# Mutating a minibinder against a Pseudomonas DUF1652 protein

The binder covers a surface formed by two helical stretches of the target and the loop residues beside them, a mixture of hydrophobic, polar and charged side chains. The target is a DUF1652 domain-containing protein from Pseudomonas, possibly a single domain of it.

Target sequence: MFLSALELRNIIESSFLPKRCQCSLSPDLTMTVKVYADKQTDHVDLLVTGINAKRLTGSREINDLIAELRSDIQHRAEFRPLHLDRKAI

The binder is a 65-residue minibinder that meets this surface mainly through its first two helices.

Starting sequence: SNELEQVYEMLKEQGKEMKEAGYSEDKIKKILTQIFKLMFKDDGISDYEIDEFIDEVLEYVFFNQ

Co-folded model of the target and the binder:
């Protein structure tokens, strides 16, 4: 139909380079995206769960998701990311 | 249109970040081309047209330092 699970993960993970990104897709098509601050650290810039991948039916939906996630990363950096504080234990 | 312009701006931003992180122009080209191809898979855009679009992105990234 549109992208396979592998293709979708590849485009999402590639779209945040040079940052490391892990994208997982559950059997019910629920997506989790985890973006790290850089390649050399385990600090997380963004963790979003519960993304409905069934709605990613074309380039518009995929682009809108990527743009939203990139905006969320920038917004979190401006507010002293709470998840980074909890992960810095 | 508006969607293509938004993707163009996003790829320019990502390309600049990758260049600053030390990625070669060739590697940036391969990665951004793959992103574009997958994103517009159903839009009937030829490989030739994709290469021209990505070359414009790369010119911005490496010319506008």
């Amino acid at each position: 139909m549109f992208l396979s699970a592998l293709e979708l993960r590849n485009i999402i993970e590639s779209s945040f380079l040079p940052k490391r990104c892990q994208c997982s897709l559950s059997p019910d098509l629920t997506m989790t995206v985890k973006v790290y601050a850089d390649k050399q650290t385990d600090h997380v810039d963004l963790l979003v769960t519960g993304i409905n991948a069934k709605r990613l039916t074309g380039s518009r939906e995929i682009n809108d998701l990527i743009a939203e996630l990139r905006s969320d990363i920038q917004h979190r950096a401006e507010f002293r990311p709470l998840h980074l504080d909890r992960k810095a234990i | 249109s508006n969607e293509l312009e938004q993707v163009y701006e996003m790829l320019k931003e990502q390309g600049k970040e990758m260049k600053e992180a030390g990625y070669s122009e060739d590697k940036i080209k391969k990665i951004l081309t793959q992103i574009f191809k997958l994103m517009f898979k159903d839009d009937g855009i030829s490989d030739y047209e994709i290469d021209e679009f990505i070359d414009e992105v790369l010119e911005y990234v490496f010319f506008n330092q």

All structures and binding outcomes here are computational estimates, and none has been measured. Each design makes one mutation in the binder and is compared with the parent, meaning the best design so far.

## 1. Glutamine in place of Glu17

Is complex formation predicted to be favoured or disfavoured by glutamine in place of Glu17?

Result: Strongly disfavoured, so the parent stays. In the binder's first helix, Glu17 lies against target Pro18 and forms a salt bridge with target Arg70. The glutamine design cannot be placed reliably on the target. Since glutamine is similar in size but neutral, the lost charge is the likely cause.

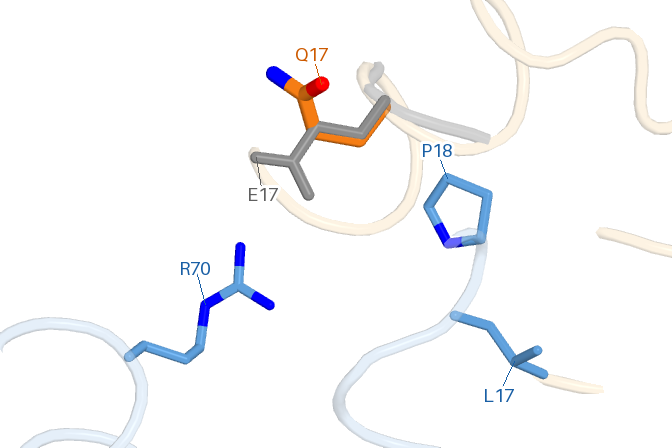
Glutamine (orange) in place of Glu17 (gray), overlaid on the parent's pose, with target Leu17, Pro18 and Arg70 in blue. Only one of the repeated predictions is pictured each time, with dashes for its possible hydrogen bonds; the text goes by what most predictions agree on, which may be fewer bonds.

## 2. Isoleucine in place of Leu38

Is isoleucine in place of Leu38 favourable or unfavourable for predicted binding?

Result: Unfavourable, and leucine is kept. From the second helix, Leu38 rests on target Glu7 and Ile11. Isoleucine still meets Ile11 but trades Glu7 for target Leu3. The two side chains are isomers, which suggests that branching next to the backbone fits this spot less well.

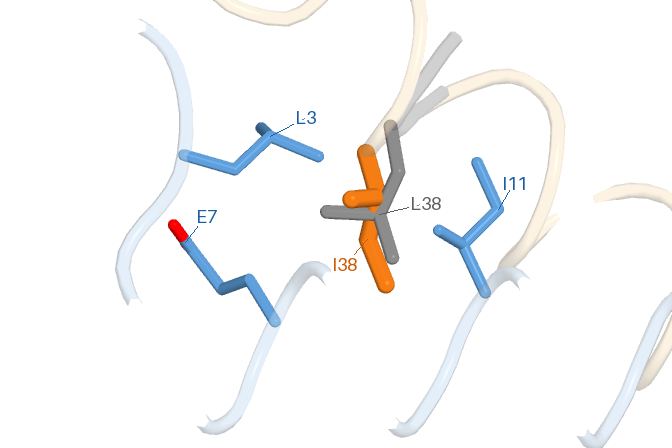
Isoleucine in place of Leu38, with target Leu3, Glu7 and Ile11.

## 3. Phenylalanine in place of Met18

Is phenylalanine in place of Met18 expected to make the binder stick better?

Result: No, predicted binding is far worse, and the mutation is dropped. Met18, in the first helix, makes a hydrophobic contact with target Leu17. With phenylalanine, no dependable arrangement of the complex emerges. A broad, rigid ring may not fit where an aliphatic chain does.

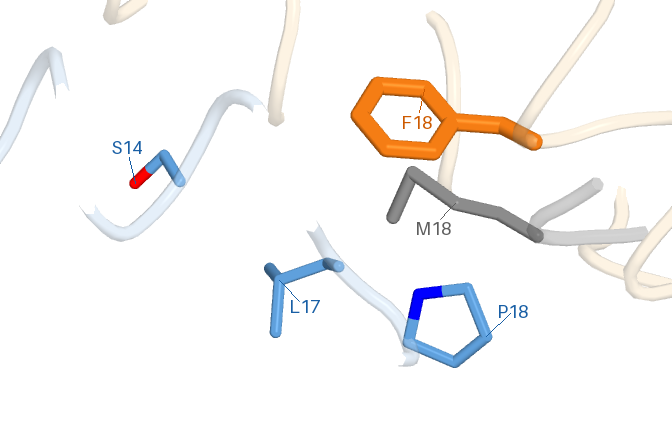
Phenylalanine in place of Met18, with target Ser14, Leu17 and Pro18.

## 4. Isoleucine in place of Met10

Does isoleucine in place of Met10 favour or disfavour the modelled complex?

Result: It favours the complex, and this design becomes the parent. Met10 reaches from the first helix to target Ile66 and Arg70, whereas isoleucine settles on target Ala67. Binder Glu3, Gln6 and Lys41 also gain packing against target Ser59, Asn63 and Leu3, respectively. A compact hydrophobic side chain may let the wider interface seat more closely.

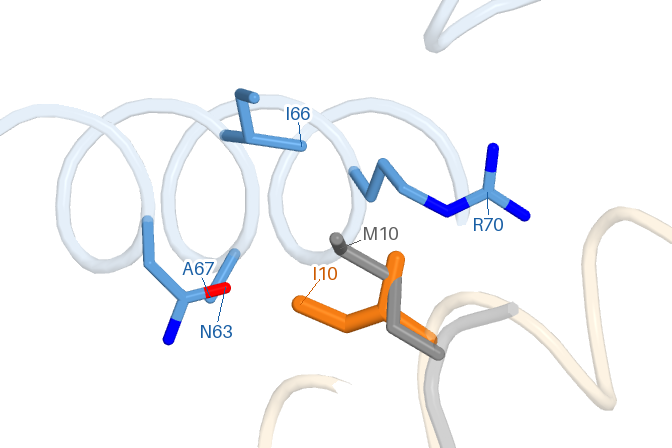
Isoleucine in place of Met10, with target Asn63, Ile66, Ala67 and Arg70.

## 5. Asparagine in place of Asp42

Is asparagine in place of Asp42 favourable or unfavourable for computed binding?

Result: Neither; it looks neutral, and aspartate stays. Asp42, in the loop after the second helix, only grazes target Phe2. Asparagine makes fuller contact with that residue, but neither this nor the removal of a charge brings a clear gain.

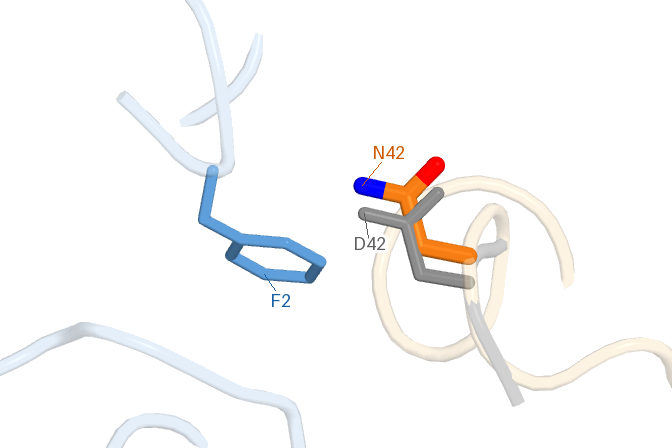
Asparagine in place of Asp42, with target Phe2.

## 6. Tyrosine in place of Phe40

Is tyrosine in place of Phe40 predicted to make the binder stick better?

Result: Yes, it improves predicted binding and joins Ile10 in the new parent. At the end of the second helix, either ring lies against target Ser59, but tyrosine adds a hydrogen bond to target Asn63. Its hydroxyl plausibly suits this polar patch.

Other contacts shift too. Binder Gln6 moves its hydrogen bond from target Asn63 to Asp64, binder Ile10 gains contact with target Ile66, and binder Asp43 loses a hydrogen bond to target Ser59. The benefit may therefore involve more than tyrosine's own bond.

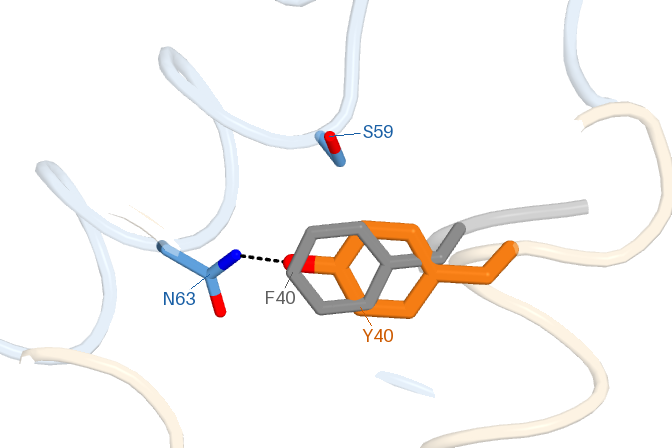
Tyrosine in place of Phe40, with target Ser59 and Asn63.

## 7. Leucine in place of Met39

Is predicted complex formation favoured or disfavoured by leucine in place of Met39?

Result: Neither; formation is essentially unaffected, and methionine remains. Met39, in the second helix, touches target Ile11, Ser59 and Asn63. Leucine keeps Ile11 and Ser59 while exchanging Asn63 for target Ile62. Either hydrophobic chain appears able to fill this space between the target's helices.

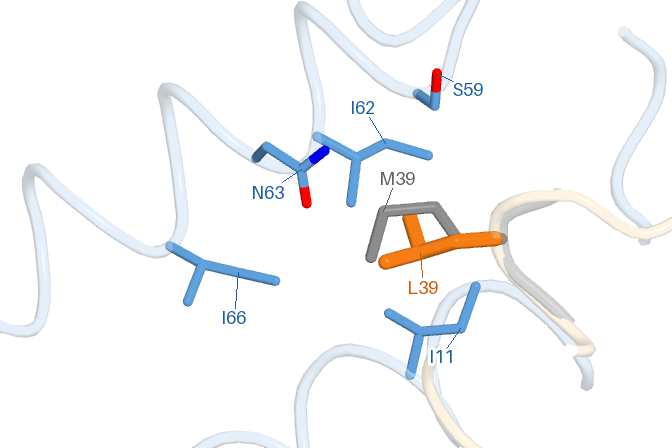
Leucine in place of Met39, with target Ile11, Ser59, Ile62, Asn63 and Ile66.

## 8. Threonine in place of Gln6

Is threonine in place of Gln6 favourable or unfavourable for modelled binding?

Result: Neither; it looks neutral and is not adopted. Gln6, in the first helix, leans on target Asn63 and hydrogen-bonds to target Asp64. The shorter threonine only brushes these residues and target Ala67. Binder Ile10 gains contact with Asn63, which may compensate, or the glutamine's contacts may simply contribute little.

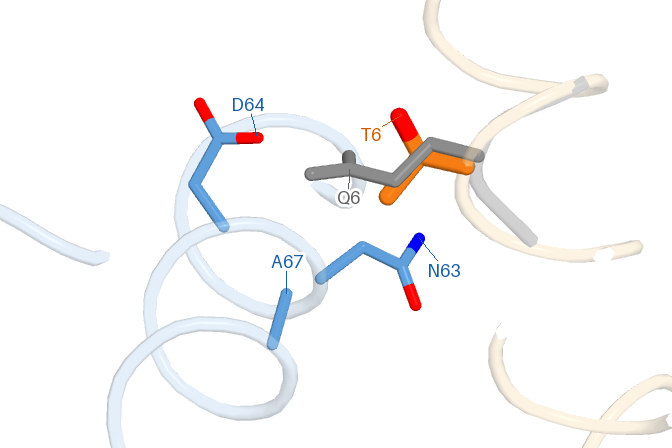
Threonine in place of Gln6, with target Asn63, Asp64 and Ala67.

## 9. Aspartate in place of Glu13

Is aspartate in place of Glu13 expected to tighten binding?

Result: No, predicted binding stays roughly where it was, so glutamate is kept. Glu13 forms a salt bridge from the first helix to target Arg70, which the shorter aspartate hardly reaches. This bridge seems dispensable, perhaps because the negative charge remains nearby and binder Glu17 still pairs with the same arginine.

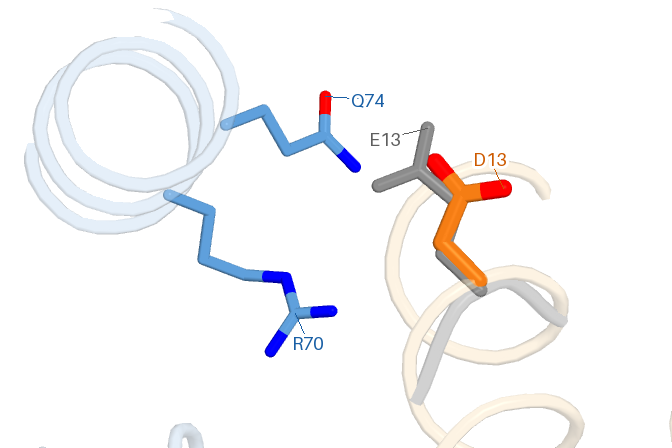
Aspartate in place of Glu13, with target Arg70 and Gln74.

## 10. Lysine in place of Glu17

Is complex formation predicted to be favoured or disfavoured by lysine in place of Glu17?

Result: Strongly disfavoured, and the parent stands. Glutamate contacts target Pro18 and pairs with target Arg70, while the lysine design has no trustworthy bound structure. A positive charge would probably repel the arginine. Together with the glutamine design, this points to a need for an acid here.

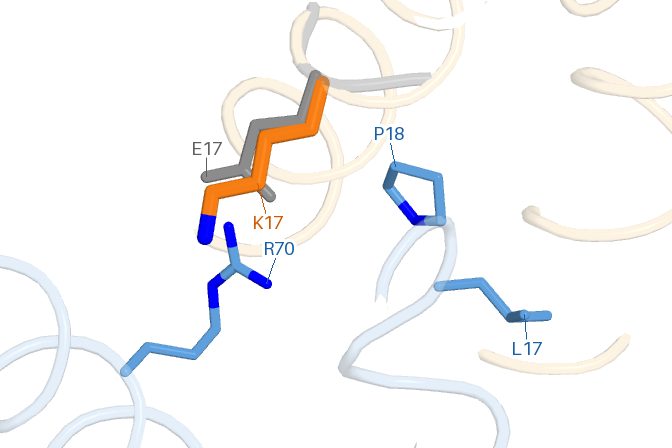
Lysine in place of Glu17, overlaid on the parent's pose, with target Leu17, Pro18 and Arg70.

## 11. Leucine in place of Met18

Is leucine in place of Met18 favourable or unfavourable for predicted binding?

Result: Neither; it looks neutral, and methionine stays. Leucine preserves the contact with target Leu17 and adds target Pro18, while binder Glu17 loses its packing against that proline. Set beside phenylalanine, this suggests that the site accepts aliphatic chains of different shapes but has trouble with an aromatic ring.

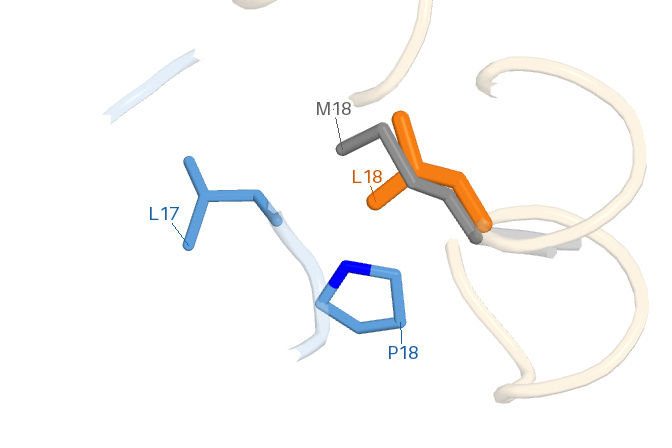
Leucine in place of Met18, with target Leu17 and Pro18.

## 12. Asparagine in place of Gln14

Is asparagine in place of Gln14 predicted to make the binder stick better?

Result: No, predicted binding is about the same, and glutamine remains. From the first helix, Gln14 touches target Ser15 and hydrogen-bonds to the backbone of target Ser14 and Leu17. Asparagine retains all but the Ser14 bond. Meanwhile, binder Ile10 gains contact with target Asn63, and binder Glu17 loses its packing with target Pro18. The shorter amide appears sufficient.

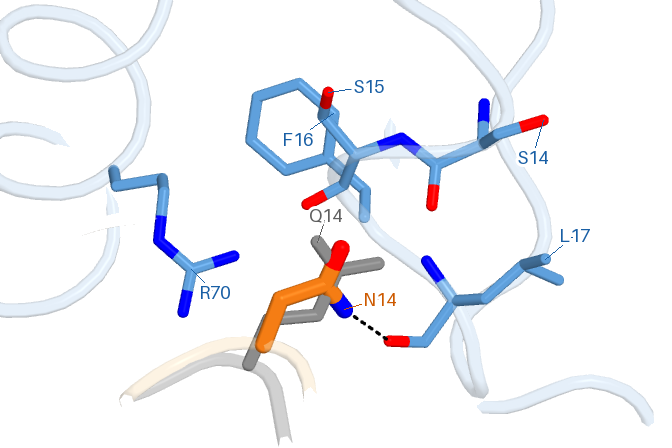
Asparagine in place of Gln14, with target Ser14, Ser15, Phe16, Leu17 and Arg70.

## 13. Alanine in place of Val7

Does alanine in place of Val7 favour or disfavour the modelled complex?

Result: It disfavours the complex, so valine is kept. Val7, in the first helix, sits against target Asn63, which alanine scarcely reaches. Binder Met39 gains contact with target Ile62, and binder Asp43 regains its hydrogen bond to target Ser59. These apparently cannot make up for the space left unfilled.

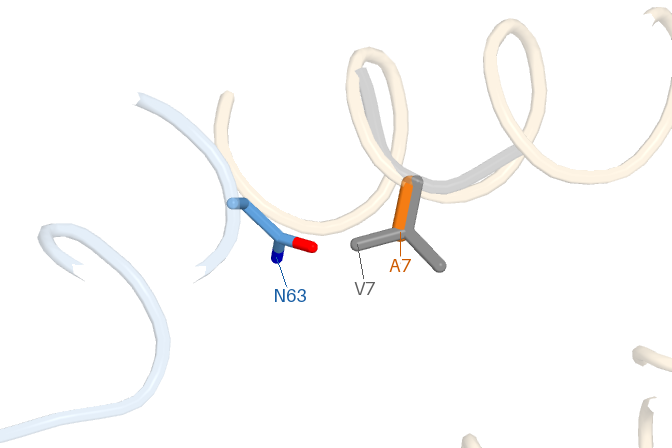
Alanine in place of Val7, with target Asn63.

## 14. Histidine in place of Ile10

Is histidine in place of Ile10 favourable or unfavourable for computed binding?

Result: Highly unfavourable, and isoleucine stays. Ile10 nestles against target Ile66 and Ala67, whereas histidine merely skims target Arg70. Binder Gln6 also loses its packing with target Asn63 and its hydrogen bond to target Asp64. A polar ring probably suits this nonpolar patch poorly and unsettles the neighbouring helical turn.

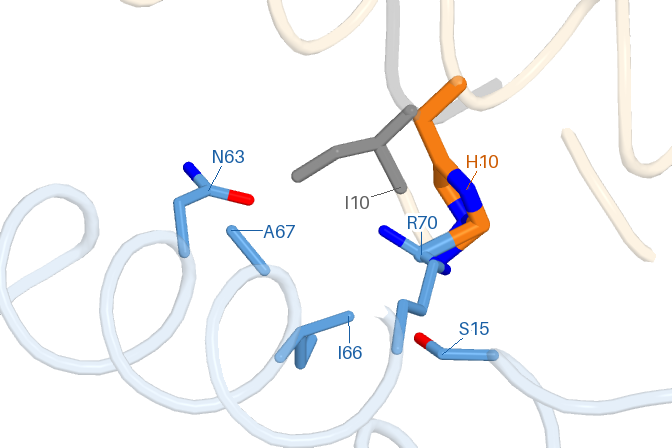
Histidine in place of Ile10, with target Ser15, Asn63, Ile66, Ala67 and Arg70.

## 15. Threonine in place of Ile35

Is threonine in place of Ile35 expected to strengthen binding?

Result: No, predicted binding hardly moves, and the parent is unchanged. Ile35, in the second helix, lies against target Ser14, while threonine meets target Ile11 instead. Both side chains branch at the beta carbon, so threonine may preserve enough of the shape despite its hydroxyl.

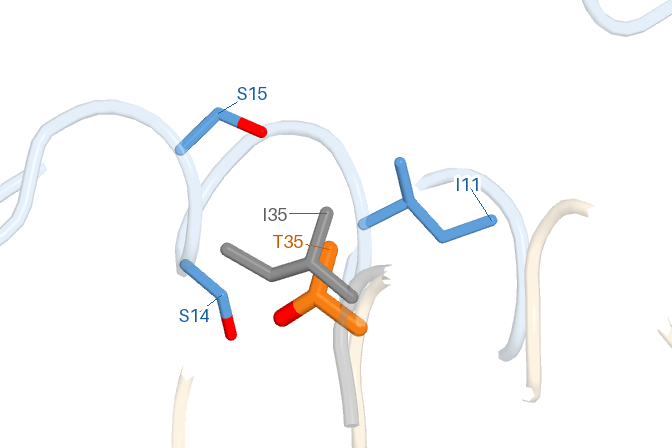
Threonine in place of Ile35, with target Ile11, Ser14 and Ser15.

## 16. Alanine in place of Ile35

Is predicted complex formation favoured or disfavoured by alanine in place of Ile35?

Result: Strongly disfavoured, so isoleucine remains. The parent's side chain reaches target Ser14, but the alanine complex is too uncertain for contacts to be assigned. Given that threonine is tolerated, this position seems to need some minimum bulk, whether to meet the target or to support the binder's own fold.

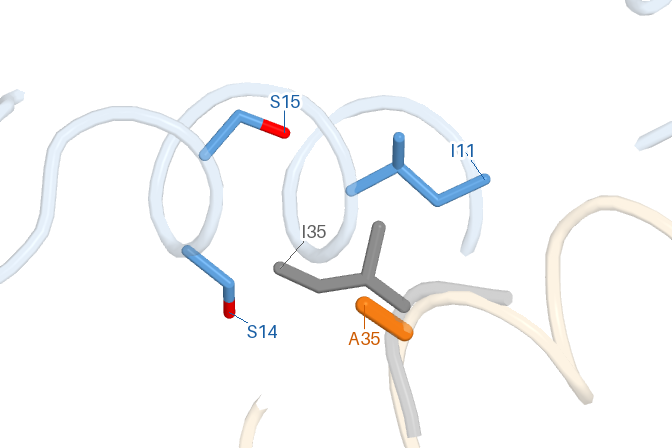
Alanine in place of Ile35, overlaid on the parent's pose, with target Ile11, Ser14 and Ser15.

## 17. Histidine in place of Glu3

Is histidine in place of Glu3 favourable or unfavourable for modelled binding?

Result: Unfavourable, and glutamate is kept. Early in the first helix, Glu3 rests against target Ser59 and Arg60, hydrogen-bonding to the serine and to the arginine's backbone. Histidine touches target Arg60 and Asn63 but makes neither bond.

Binder Gln6 and Ile10 also lose packing with target Asn63 and Ile66, respectively, although binder Asp43 recovers its bond to target Ser59. The carboxylate, a good hydrogen-bond acceptor, probably anchors this end of the helix.

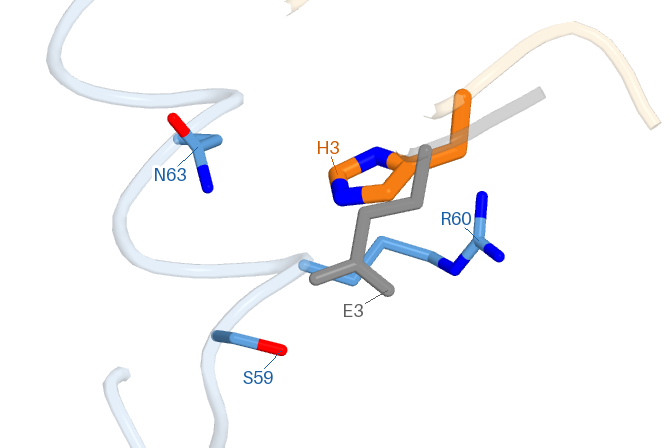
Histidine in place of Glu3, with target Ser59, Arg60 and Asn63.

## 18. Valine in place of Tyr23

Is valine in place of Tyr23 predicted to make the binder stick better?

Result: No, predicted binding stays roughly level, and tyrosine remains. Tyr23, in the loop between the first two helices, lies against target Pro18. Valine has no consistent contact with the target, and binder Glu17 also loses its packing against the proline. The ring's contact therefore seems to add little.

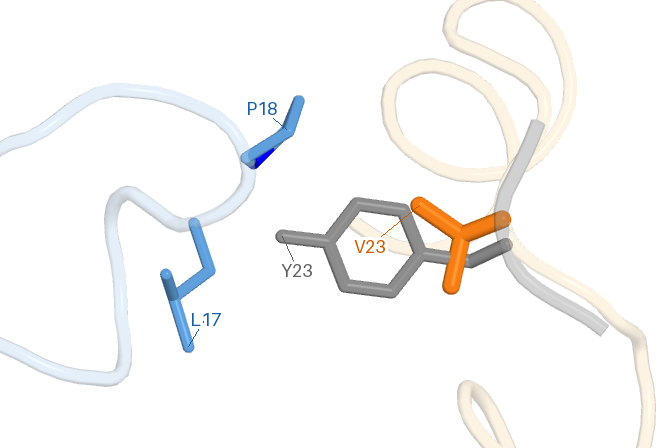
Valine in place of Tyr23, with target Leu17 and Pro18.

## 19. Aspartate in place of Glu17

Is complex formation predicted to be favoured or disfavoured by aspartate in place of Glu17?

Result: Neither; formation is essentially unaffected, and the parent stays. Aspartate keeps both the contact with target Pro18 and the salt bridge to target Arg70. Since glutamine and lysine fare far worse, charge appears to matter more here than length.

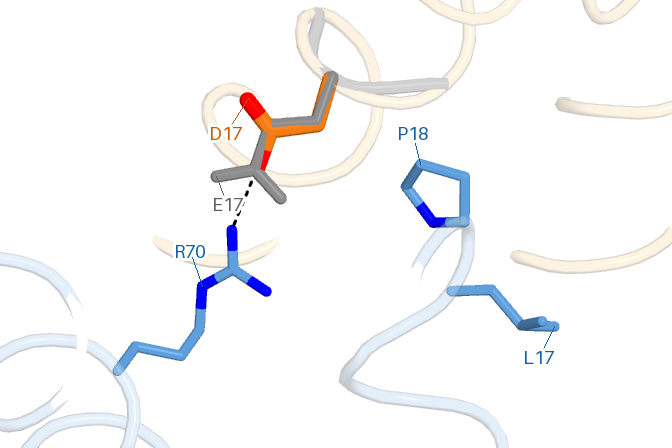
Aspartate in place of Glu17, with target Leu17, Pro18 and Arg70.

## The best design and what the target wants

The best design carries isoleucine in place of Met10 and tyrosine in place of Phe40. Its predicted binding is far better than that of the starting design, and its interface is modelled with confidence.

Final sequence: SNELEQVYEILKEQGKEMKEAGYSEDKIKKILTQIFKLMYKDDGISDYEIDEFIDEVLEYVFFNQ

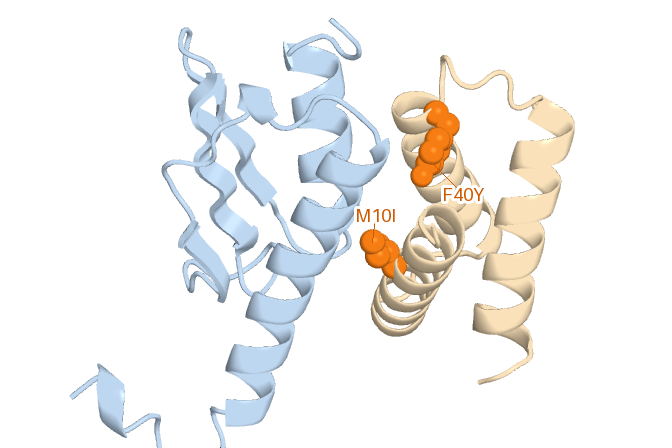
The final complex, with the target pale blue, the binder pale orange and the mutated binder side chains Ile10 and Tyr40 as orange spheres.

Along the binder's first helix, the predictions favour a compact hydrophobic residue at position 10, against target Ile66 and Ala67, and an acid at 17, paired with target Arg70. They also favour glutamate at 3 for hydrogen bonds to target Ser59 and Arg60, valine's bulk at 7 against target Asn63, and methionine or leucine at 18 against target Leu17.

Along the second helix, they favour isoleucine or threonine at 35, leucine at 38 and methionine or leucine at 39, covering the region around target Ile11 and Ser14. Tyrosine at 40 combines packing with a hydrogen bond to target Asn63. Binder positions 6, 13, 14, 23 and 42 each tolerate the one alternative tried, so a contact gained or lost need not change predicted binding.

The predictions argue against removing or reversing the charge at binder position 17, shrinking 7 or 35 to alanine, and placing histidine at 3 or 10, phenylalanine at 18 or isoleucine at 38.